The starting design is a 66-residue minibinder of three helices, and its target is Avd, a protein from a bacterial diversity-generating retroelement. How the binder sits on Avd is uncertain, since it has no reliably predicted pose. All the structures and effects described here are computed rather than measured, with each design judged at its modelled interface.

Target sequence: MWRSVLSGTRGFVLWQKAEDFTEYLFPIIDRFPKHEKFALCSQIKNTCYEVLKLIIRTNKSRQKTPGLYEIDTQLEMLRWLIRHSHRRKYLSHHSYETDAKRVDELGCIVGGLLKGS

Starting binder sequence: MITEEQKQKAVELALKFMELIRNGASEEEEDEAYDASYKFLKENGFSNEESTEMYALARKELARRQ

Backbone model:
């Protein structure tokens, strides 16, 4: 499995928290109605995978800033998808609140990395 | 079969949604764009794999427009 691919403490934290969130989230969205399995659920999973892939690519890139902006964009999409899931009543208020906070935490880490790059 | 014109429209609609998200548009605008993209894919018979590819192309174009 991947080792931390971003240098520095913040980069390791970003990878760890993104991977942990993915592992936390997927069982929850797998419980959405069956008709969402290849629609909303697929979009959430693919966005999460894109975030993880971008973290790896950014670590290997000489210039970190473009990759960090791409991660931020994917986090904005993830935030929207989670909010949409809550509007559809697929997430309880408590689950939505937890998910939203975790996406915001990832965004804060990305923002910190942008300031230091 | 999915035509090239249908693919282009699918990418355009997905990209519109993604640009609205990037630019912080209203929730109503974002919702309408999401629904339009999703509805177009389903009404025109895009498989799940084809739909995923259209969103991937839109993500690539969004990154280019940074």
């Amino acid at each position: 499995m991947w080792r931390s691919v971003l240098s520095g403490t913040r980069g390791f934290v970003l990878w760890q928290k993104a991977e942990d969130f993915t592992e936390y989230l997927f069982p929850i969205i797998d419980r959405f109605p069956k008709h969402e399995k290849f629609a909303l659920c697929s979009q959430i999973k693919n966005t999460c995978y894109e975030v993880l892939k971008l973290i790896i690519r950014t670590n290997k890139s000489r210039q970190k800033t473009p990759g960090l902006y791409e991660i931020d964009t994917q986090l904005e999409m993830l935030r929207w998808l989670i909010r949409h899931s809550h509007r559809r009543k697929y997430l309880s208020h408590h689950s939505y609140e937890t998910d939203a906070k975790r996406v915001d935490e990832l965004g804060c880490i990305v923002g910190g990395l942008l300031k230091g790059s | 079969m999915i035509t090239e014109e249908q693919k282009q429209k699918a990418v355009e609609l997905a990209l519109k949604f993604m640009e609205l998200i990037r630019n912080g548009a209203s929730e109503e605008e974002e919702d309408e764009a999401y629904d339009a993209s999703y509805k177009f894919l389903k009404e025109n018979g895009f498989s799940n794999e084809e739909s995923t590819e259209m969103y991937a192309l839109a993500r690539k174009e969004l990154a280019r427009r940074q």

Each mutant is made from the running best, initially the starting binder. The first mutation, alanine 63 to glutamate, is expected to weaken binding. It adds a negative charge to helix 3, but neither version docks convincingly, so contacts cannot explain the loss.

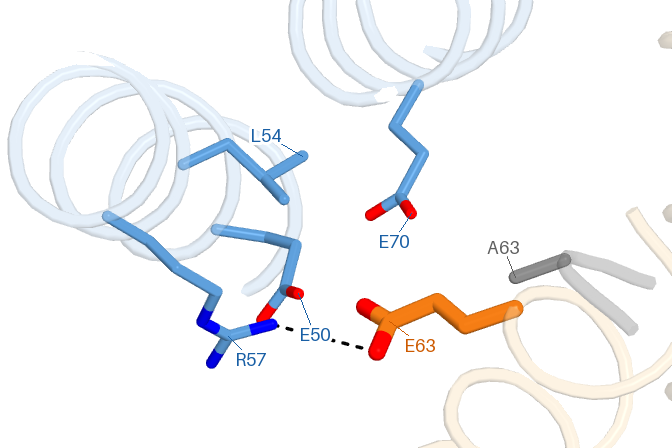
Alanine 63 to glutamate, with the old side chain in gray, the new one in orange, and target Glu50, Leu54, Arg57 and Glu70 in blue. Here and below, any dashes link polar atoms that lie close in one sampled model; the text goes by what most predictions agree on, which may be fewer bonds.

With methionine 18 to glutamate, the binder is predicted to underperform the running best. Putting a charge in place of a hydrophobic side chain in helix 1 may cost some packing, though the pose remains too uncertain to tell.

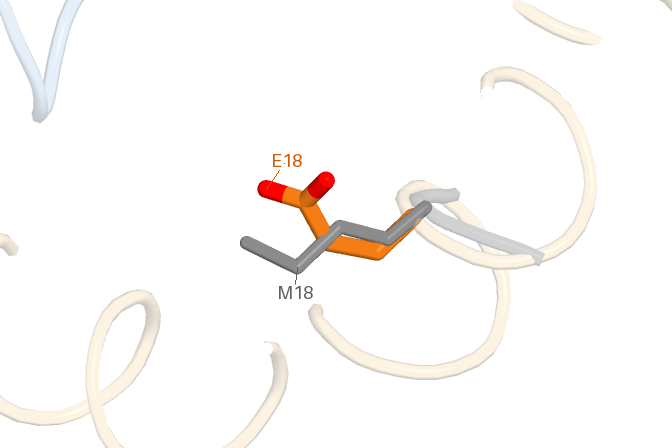
Methionine 18 to glutamate, with the old binder laid onto the new pose and no target residue near enough to draw.

Arginine 59 to lysine is likely detrimental to binding. Helix 3 keeps its positive charge, which suggests that arginine's reach or hydrogen bonding matters, but there are no dependable contacts to confirm this.

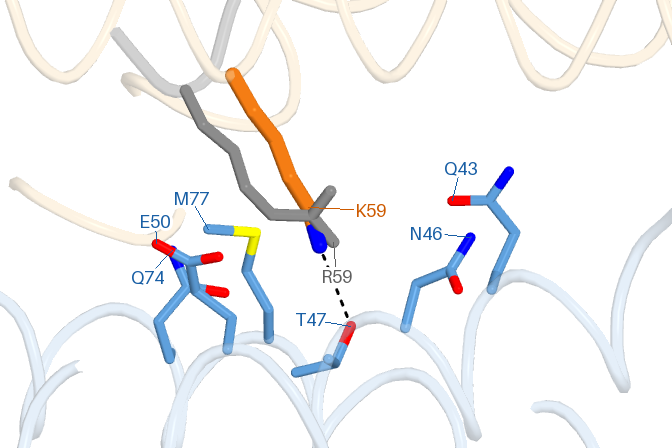
Arginine 59 to lysine, with target Gln43, Asn46, Thr47, Glu50, Gln74 and Met77.

Together, arginine 22 to lysine and tyrosine 34 to isoleucine are expected to weaken binding. Helix 1 gets a shorter basic side chain and helix 2 loses an aromatic ring. The placement is still unresolved, and neither mutation can be singled out.

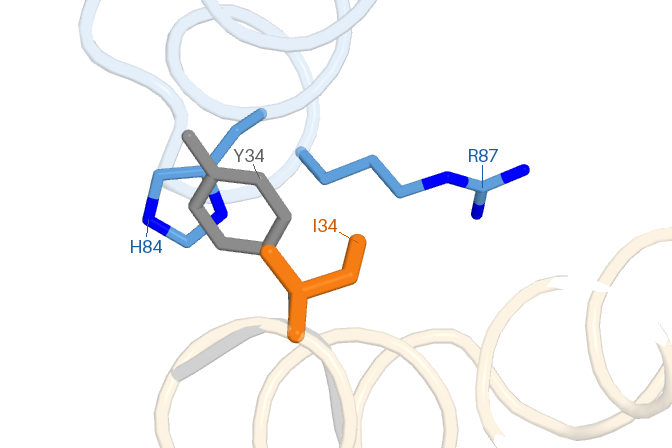
Tyrosine 34 to isoleucine, with the old binder laid onto the new pose beside target His84 and Arg87.

Carrying arginine 22 to methionine, the binder is predicted to perform much like the running best. The charge seems dispensable in this poorly placed design, and the mutation is not kept.

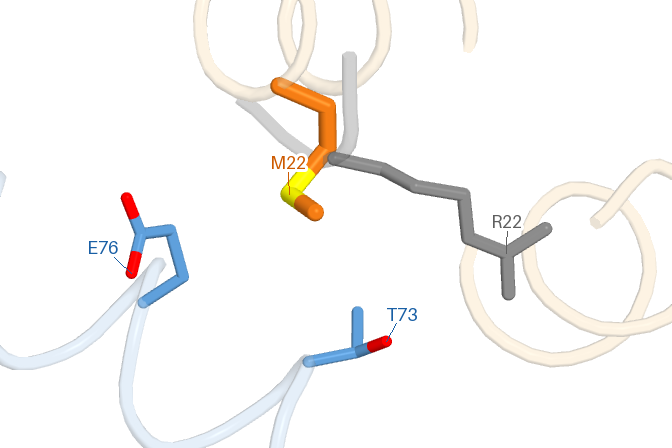
Arginine 22 to methionine, with target Thr73 and Glu76.

Asparagine 48 to glycine is likely beneficial for binding, and this mutant becomes the running best. The binder now has a credible pose, although Gly48, in helix 3, makes no lasting target contact. Removing the side chain may relieve crowding or let the backbone adjust.

In this pose, helix 1 rests Met18 on the target's Met77, while its Arg22 hydrogen-bonds to target Thr73 and forms a salt bridge with Glu76. Helix 2 sets Tyr34 against the target's Trp80 and His84, and pairs Glu27 with target Arg83 and Arg87.

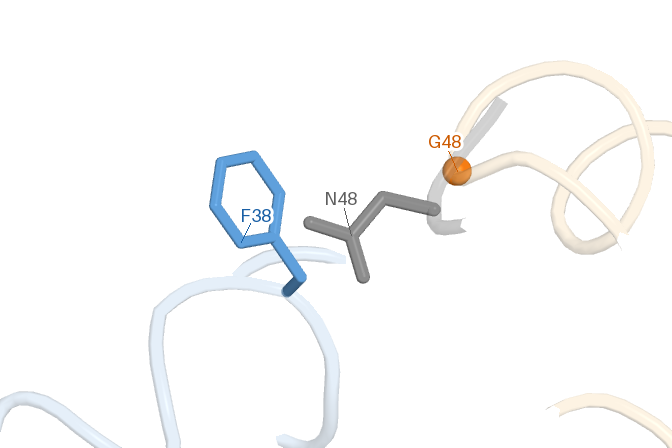
Asparagine 48 to glycine, with target Phe38.

Tyrosine 34 to phenylalanine is expected to weaken binding sharply. The tyrosine lies against target Trp80 and His84, and although phenylalanine keeps the ring, the mutant loses its defined pose. The hydroxyl appears important for a reason that these packing contacts do not reveal.

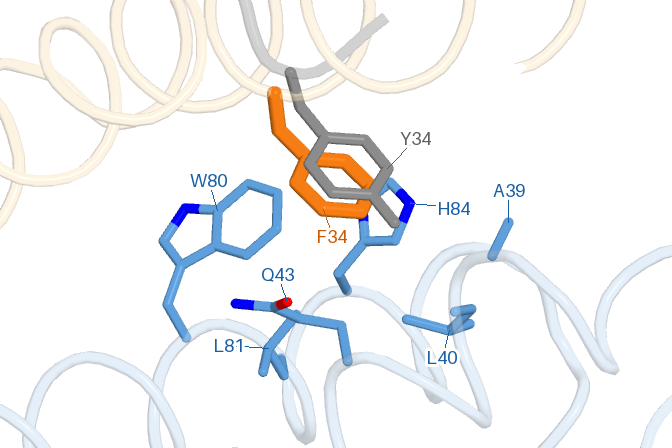
Tyrosine 34 to phenylalanine, with target Ala39, Leu40, Gln43, Trp80, Leu81 and His84.

With methionine 18 to glutamine and glutamate 27 to aspartate, the binder is predicted to fall short of the running best. It no longer docks reliably. Glutamine is a more polar partner for target Met77, and aspartate has less reach toward target Arg83 and Arg87, so either could be responsible.

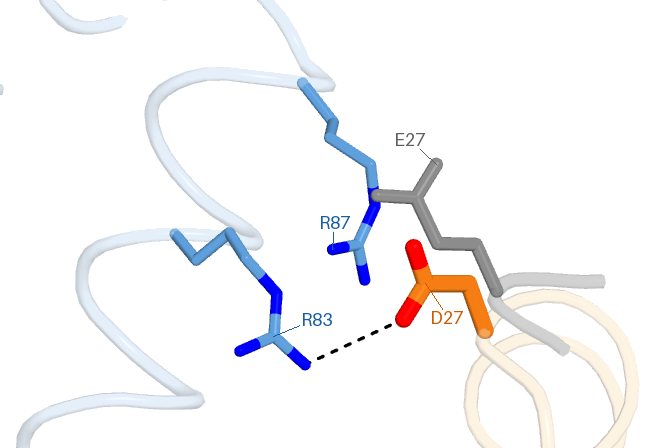
Glutamate 27 to aspartate, with target Arg83 and Arg87.

Combining glutamate 27 to glutamine with glutamate 30 to aspartate is likely detrimental to binding. Neutral Gln27 only grazes the target arginines that glutamate held through salt bridges. Asp30 still leans on target Trp80 but gives up the hydrogen bond to it. Elsewhere, binder Ile21 gains packing against target Glu76, while Arg22 loses its polar links and Asp31 its hydrogen bond to target His84. The thinner polar network plausibly explains the decline.

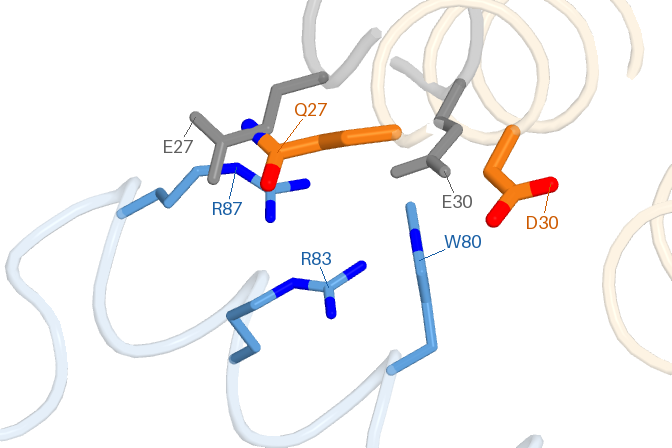
Glutamate 27 to glutamine and glutamate 30 to aspartate, with target Trp80, Arg83 and Arg87.

Arginine 22 to lysine with tyrosine 34 to valine is expected to weaken binding greatly. The original residues engage target Thr73, Glu76, Trp80 and His84, whereas the mutant cannot be placed with confidence. Valine is the stronger suspect, given how sensitive position 34 is to a much smaller change, but lysine may contribute.

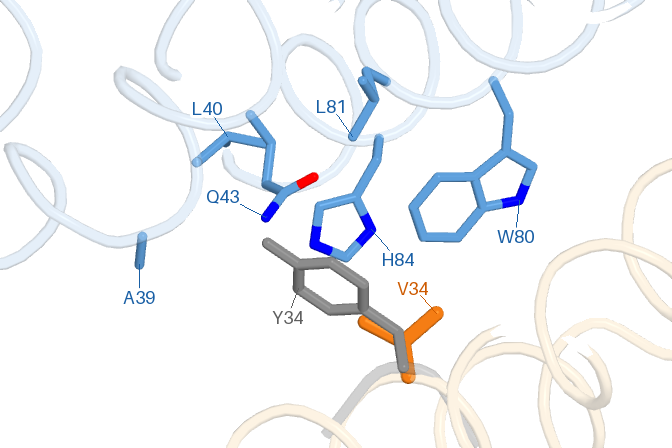
Tyrosine 34 to valine, laid onto the earlier pose among target Ala39, Leu40, Gln43, Trp80, Leu81 and His84.

With methionine 18 to valine, the modelled binder performs about as well as the running best. Valine still packs against target Met77, so a smaller hydrophobic residue seems sufficient. Binder Ile21 and Glu27 gain packing and Tyr38 gains a hydrogen bond to target Gln43, perhaps offsetting polar contacts lost by binder Arg22 and Asp31. Methionine stays.

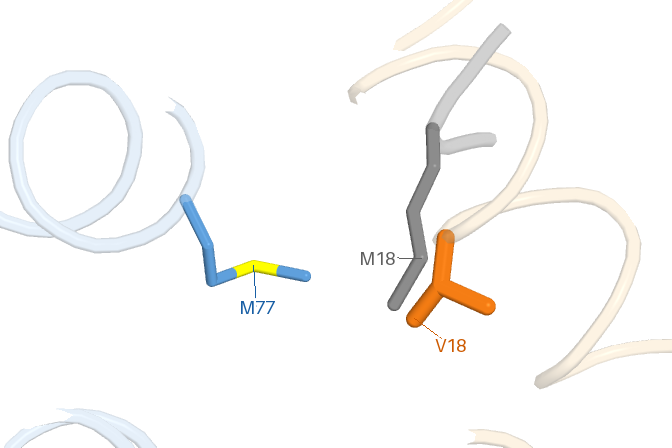
Methionine 18 to valine, with target Met77.

The pairing of threonine 52 to asparagine and tyrosine 55 to glycine is likely highly beneficial for binding, and both are carried forward. These helix 3 positions actually give up contact. Thr52 hydrogen-bonds to and packs against target Asn46, whereas Asn52 merely brushes Phe38, Ser42 and Asn46. Tyr55 rests on target Gln43, whereas Gly55 has no steady partner.

Meanwhile, binder Tyr34 gains a hydrogen bond to that same Gln43, Asp31 gains one to target Trp80, and Ile21 packs against target Glu76. Binder Arg22 loses its polar links, and Glu27 its packing on target Arg87. One reading is that removing bulk from helix 3 lets helix 2 seat better, though the effects of the two mutations cannot be separated.

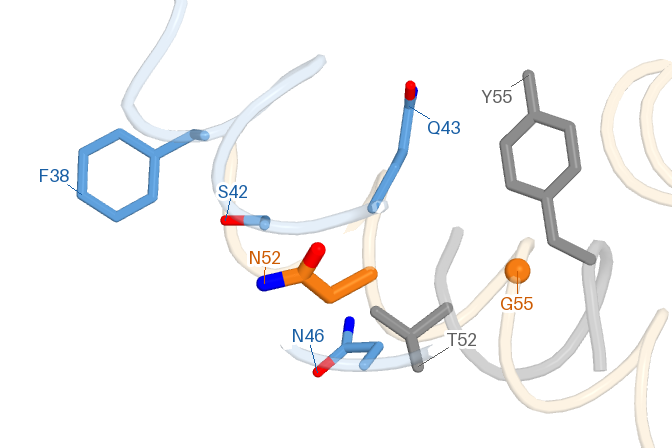
Threonine 52 to asparagine and tyrosine 55 to glycine, with target Phe38, Ser42, Gln43 and Asn46.

Isoleucine 21 to valine, aspartate 31 to glutamate and glycine 55 to arginine are jointly expected to weaken binding severely. Beforehand, Ile21 nestles against target Glu76, Met77 and Trp80, and Asp31 bonds to target Trp80 and Arg87. Afterward there is no trustworthy pose. Reduced packing, a longer acid or renewed bulk in helix 3 could each play a part.

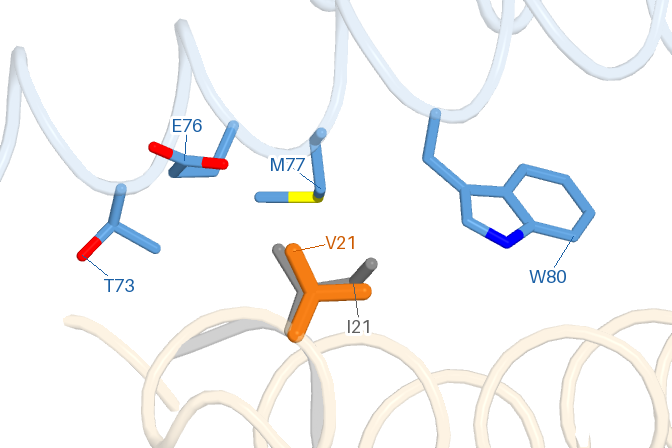
Isoleucine 21 to valine, laid onto the earlier pose beside target Thr73, Glu76, Met77 and Trp80.

With just aspartate 31 to glutamate and glycine 55 to arginine, the binder is predicted to fall far below the running best. The pose is lost even with Ile21 intact, so the collapse does not require valine. A long, charged arginine may crowd the space that glycine leaves open, or glutamate may disturb the bonds that Asp31 makes.

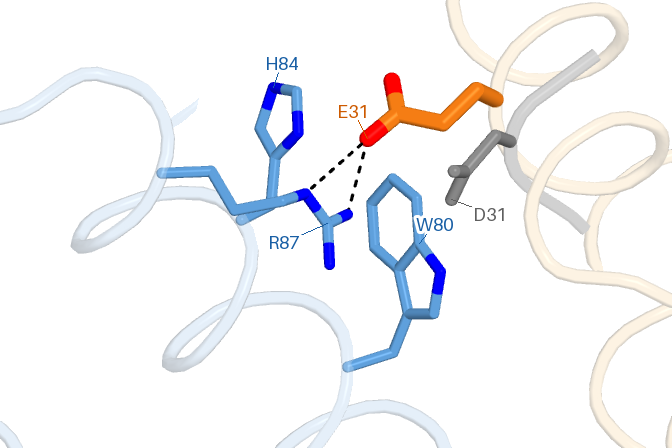
Aspartate 31 to glutamate, with target Trp80, His84 and Arg87.

Arginine 59 to tyrosine is likely very detrimental to binding. Arg59 hydrogen-bonds to target Thr47 and Gln74, and the mutant has no settled placement. A rigid ring probably cannot reproduce those bonds, and the earlier lysine result also points to a need for arginine's long reach and branched tip.

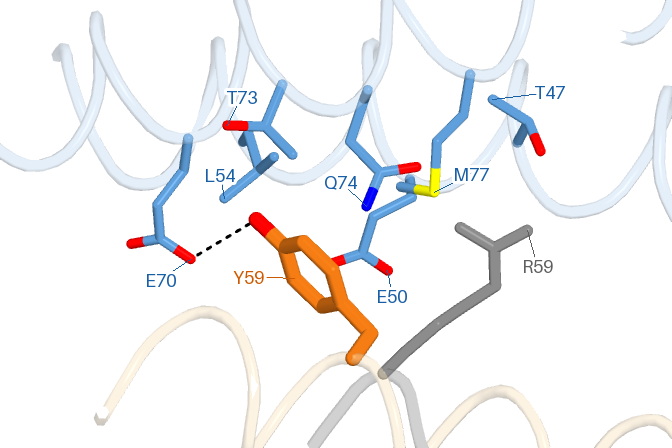
Arginine 59 to tyrosine, with target residues including Thr47, Glu50, Glu70 and Gln74.

Tyrosine 34 to phenylalanine, made in the current running best, is expected to weaken binding greatly. Phe34 keeps the packing on target Trp80 but loses the hydrogen bond to Gln43 and the packing on Gln43 and His84. Other contacts shift, with gains at binder Arg22, Glu27 and Glu30 and losses at Ile21, Asp31 and Tyr38. The hydroxyl may help align helix 2, although its bond to Gln43 cannot be the whole story, since the mutation also hurts in the earlier design that lacks it.

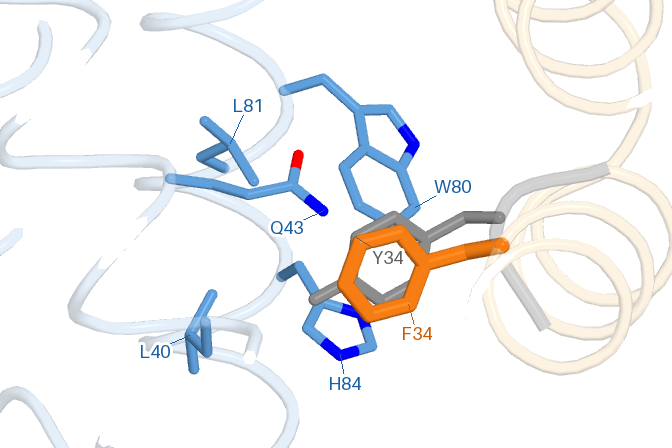
Tyrosine 34 to phenylalanine, with target Leu40, Gln43, Trp80, Leu81 and His84.

With isoleucine 2 to leucine, glutamate 30 to threonine and aspartate 31 to glutamate, the binder is predicted to outperform the running best, and all three are kept. Position 2, in a loop, has no stable target contact before or after. Thr30 retains the packing on target Trp80 and adds a hydrogen bond to it. Glu31 trades aspartate's hydrogen bond to Trp80 for packing, keeps the salt bridge to target Arg87 and gains a hydrogen bond to His84. The two neighbours seem to share the work well, though neither is tested alone. This also casts suspicion on Arg55 in the earlier Glu31 mutants, unless glutamate only fits alongside the new mutations.

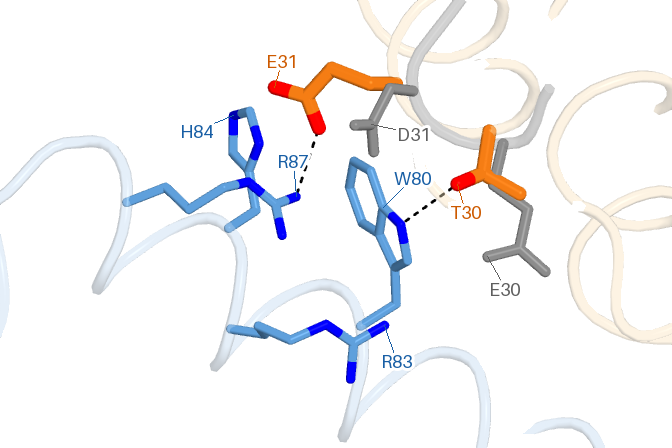
Aspartate 31 to glutamate and glutamate 30 to threonine, with target Trp80, Arg83, His84 and Arg87.

This mutant is the best design overall, with a confidently modelled interface and far better predicted binding than the start. It carries Leu2, Thr30, Glu31, Gly48, Asn52 and Gly55.

Final binder sequence: MLTEEQKQKAVELALKFMELIRNGASEEETEEAYDASYKFLKENGFSGEESNEMGALARKELARRQ

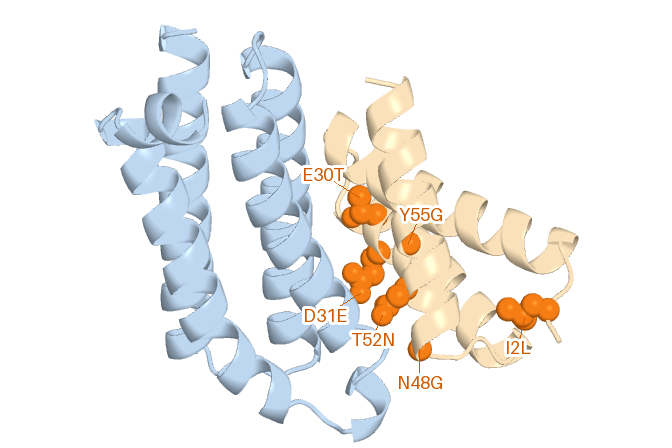
The whole final complex, with the target in pale blue, the binder in pale orange and the side chains that differ from the start as orange spheres.

The predictions favor a binder built around Avd's Trp80 and Met77. Helix 1 covers them with hydrophobic Phe17, Met18 and Ile21, and valine is tolerated at 18. Helix 2 supplies Thr30 to hydrogen-bond with target Trp80, glutamates at 27 and 31 for the patch of target Arg83, His84 and Arg87, and a tyrosine at 34 that spans target Gln43, Trp80 and His84. Helix 3 contributes an arginine at 59 for target Thr47 and Gln74. Around the edges, binder Arg22 meets target Thr73, Tyr38 meets Glu36 and Ala39, Lys42 meets the backbone of His35, and Gln66 meets Pro66 and Glu70, although binder positions 17, 38, 42 and 66 remain untested.

The predictions also favor glycine at binder position 48 and, together with Asn52, at 55, even though neither glycine steadily touches Avd. They argue against replacing Tyr34 or Arg59, even with a close chemical relative, and more tentatively against a polar residue at 18, a shortened or neutralized acid at 27, and bulk at 55.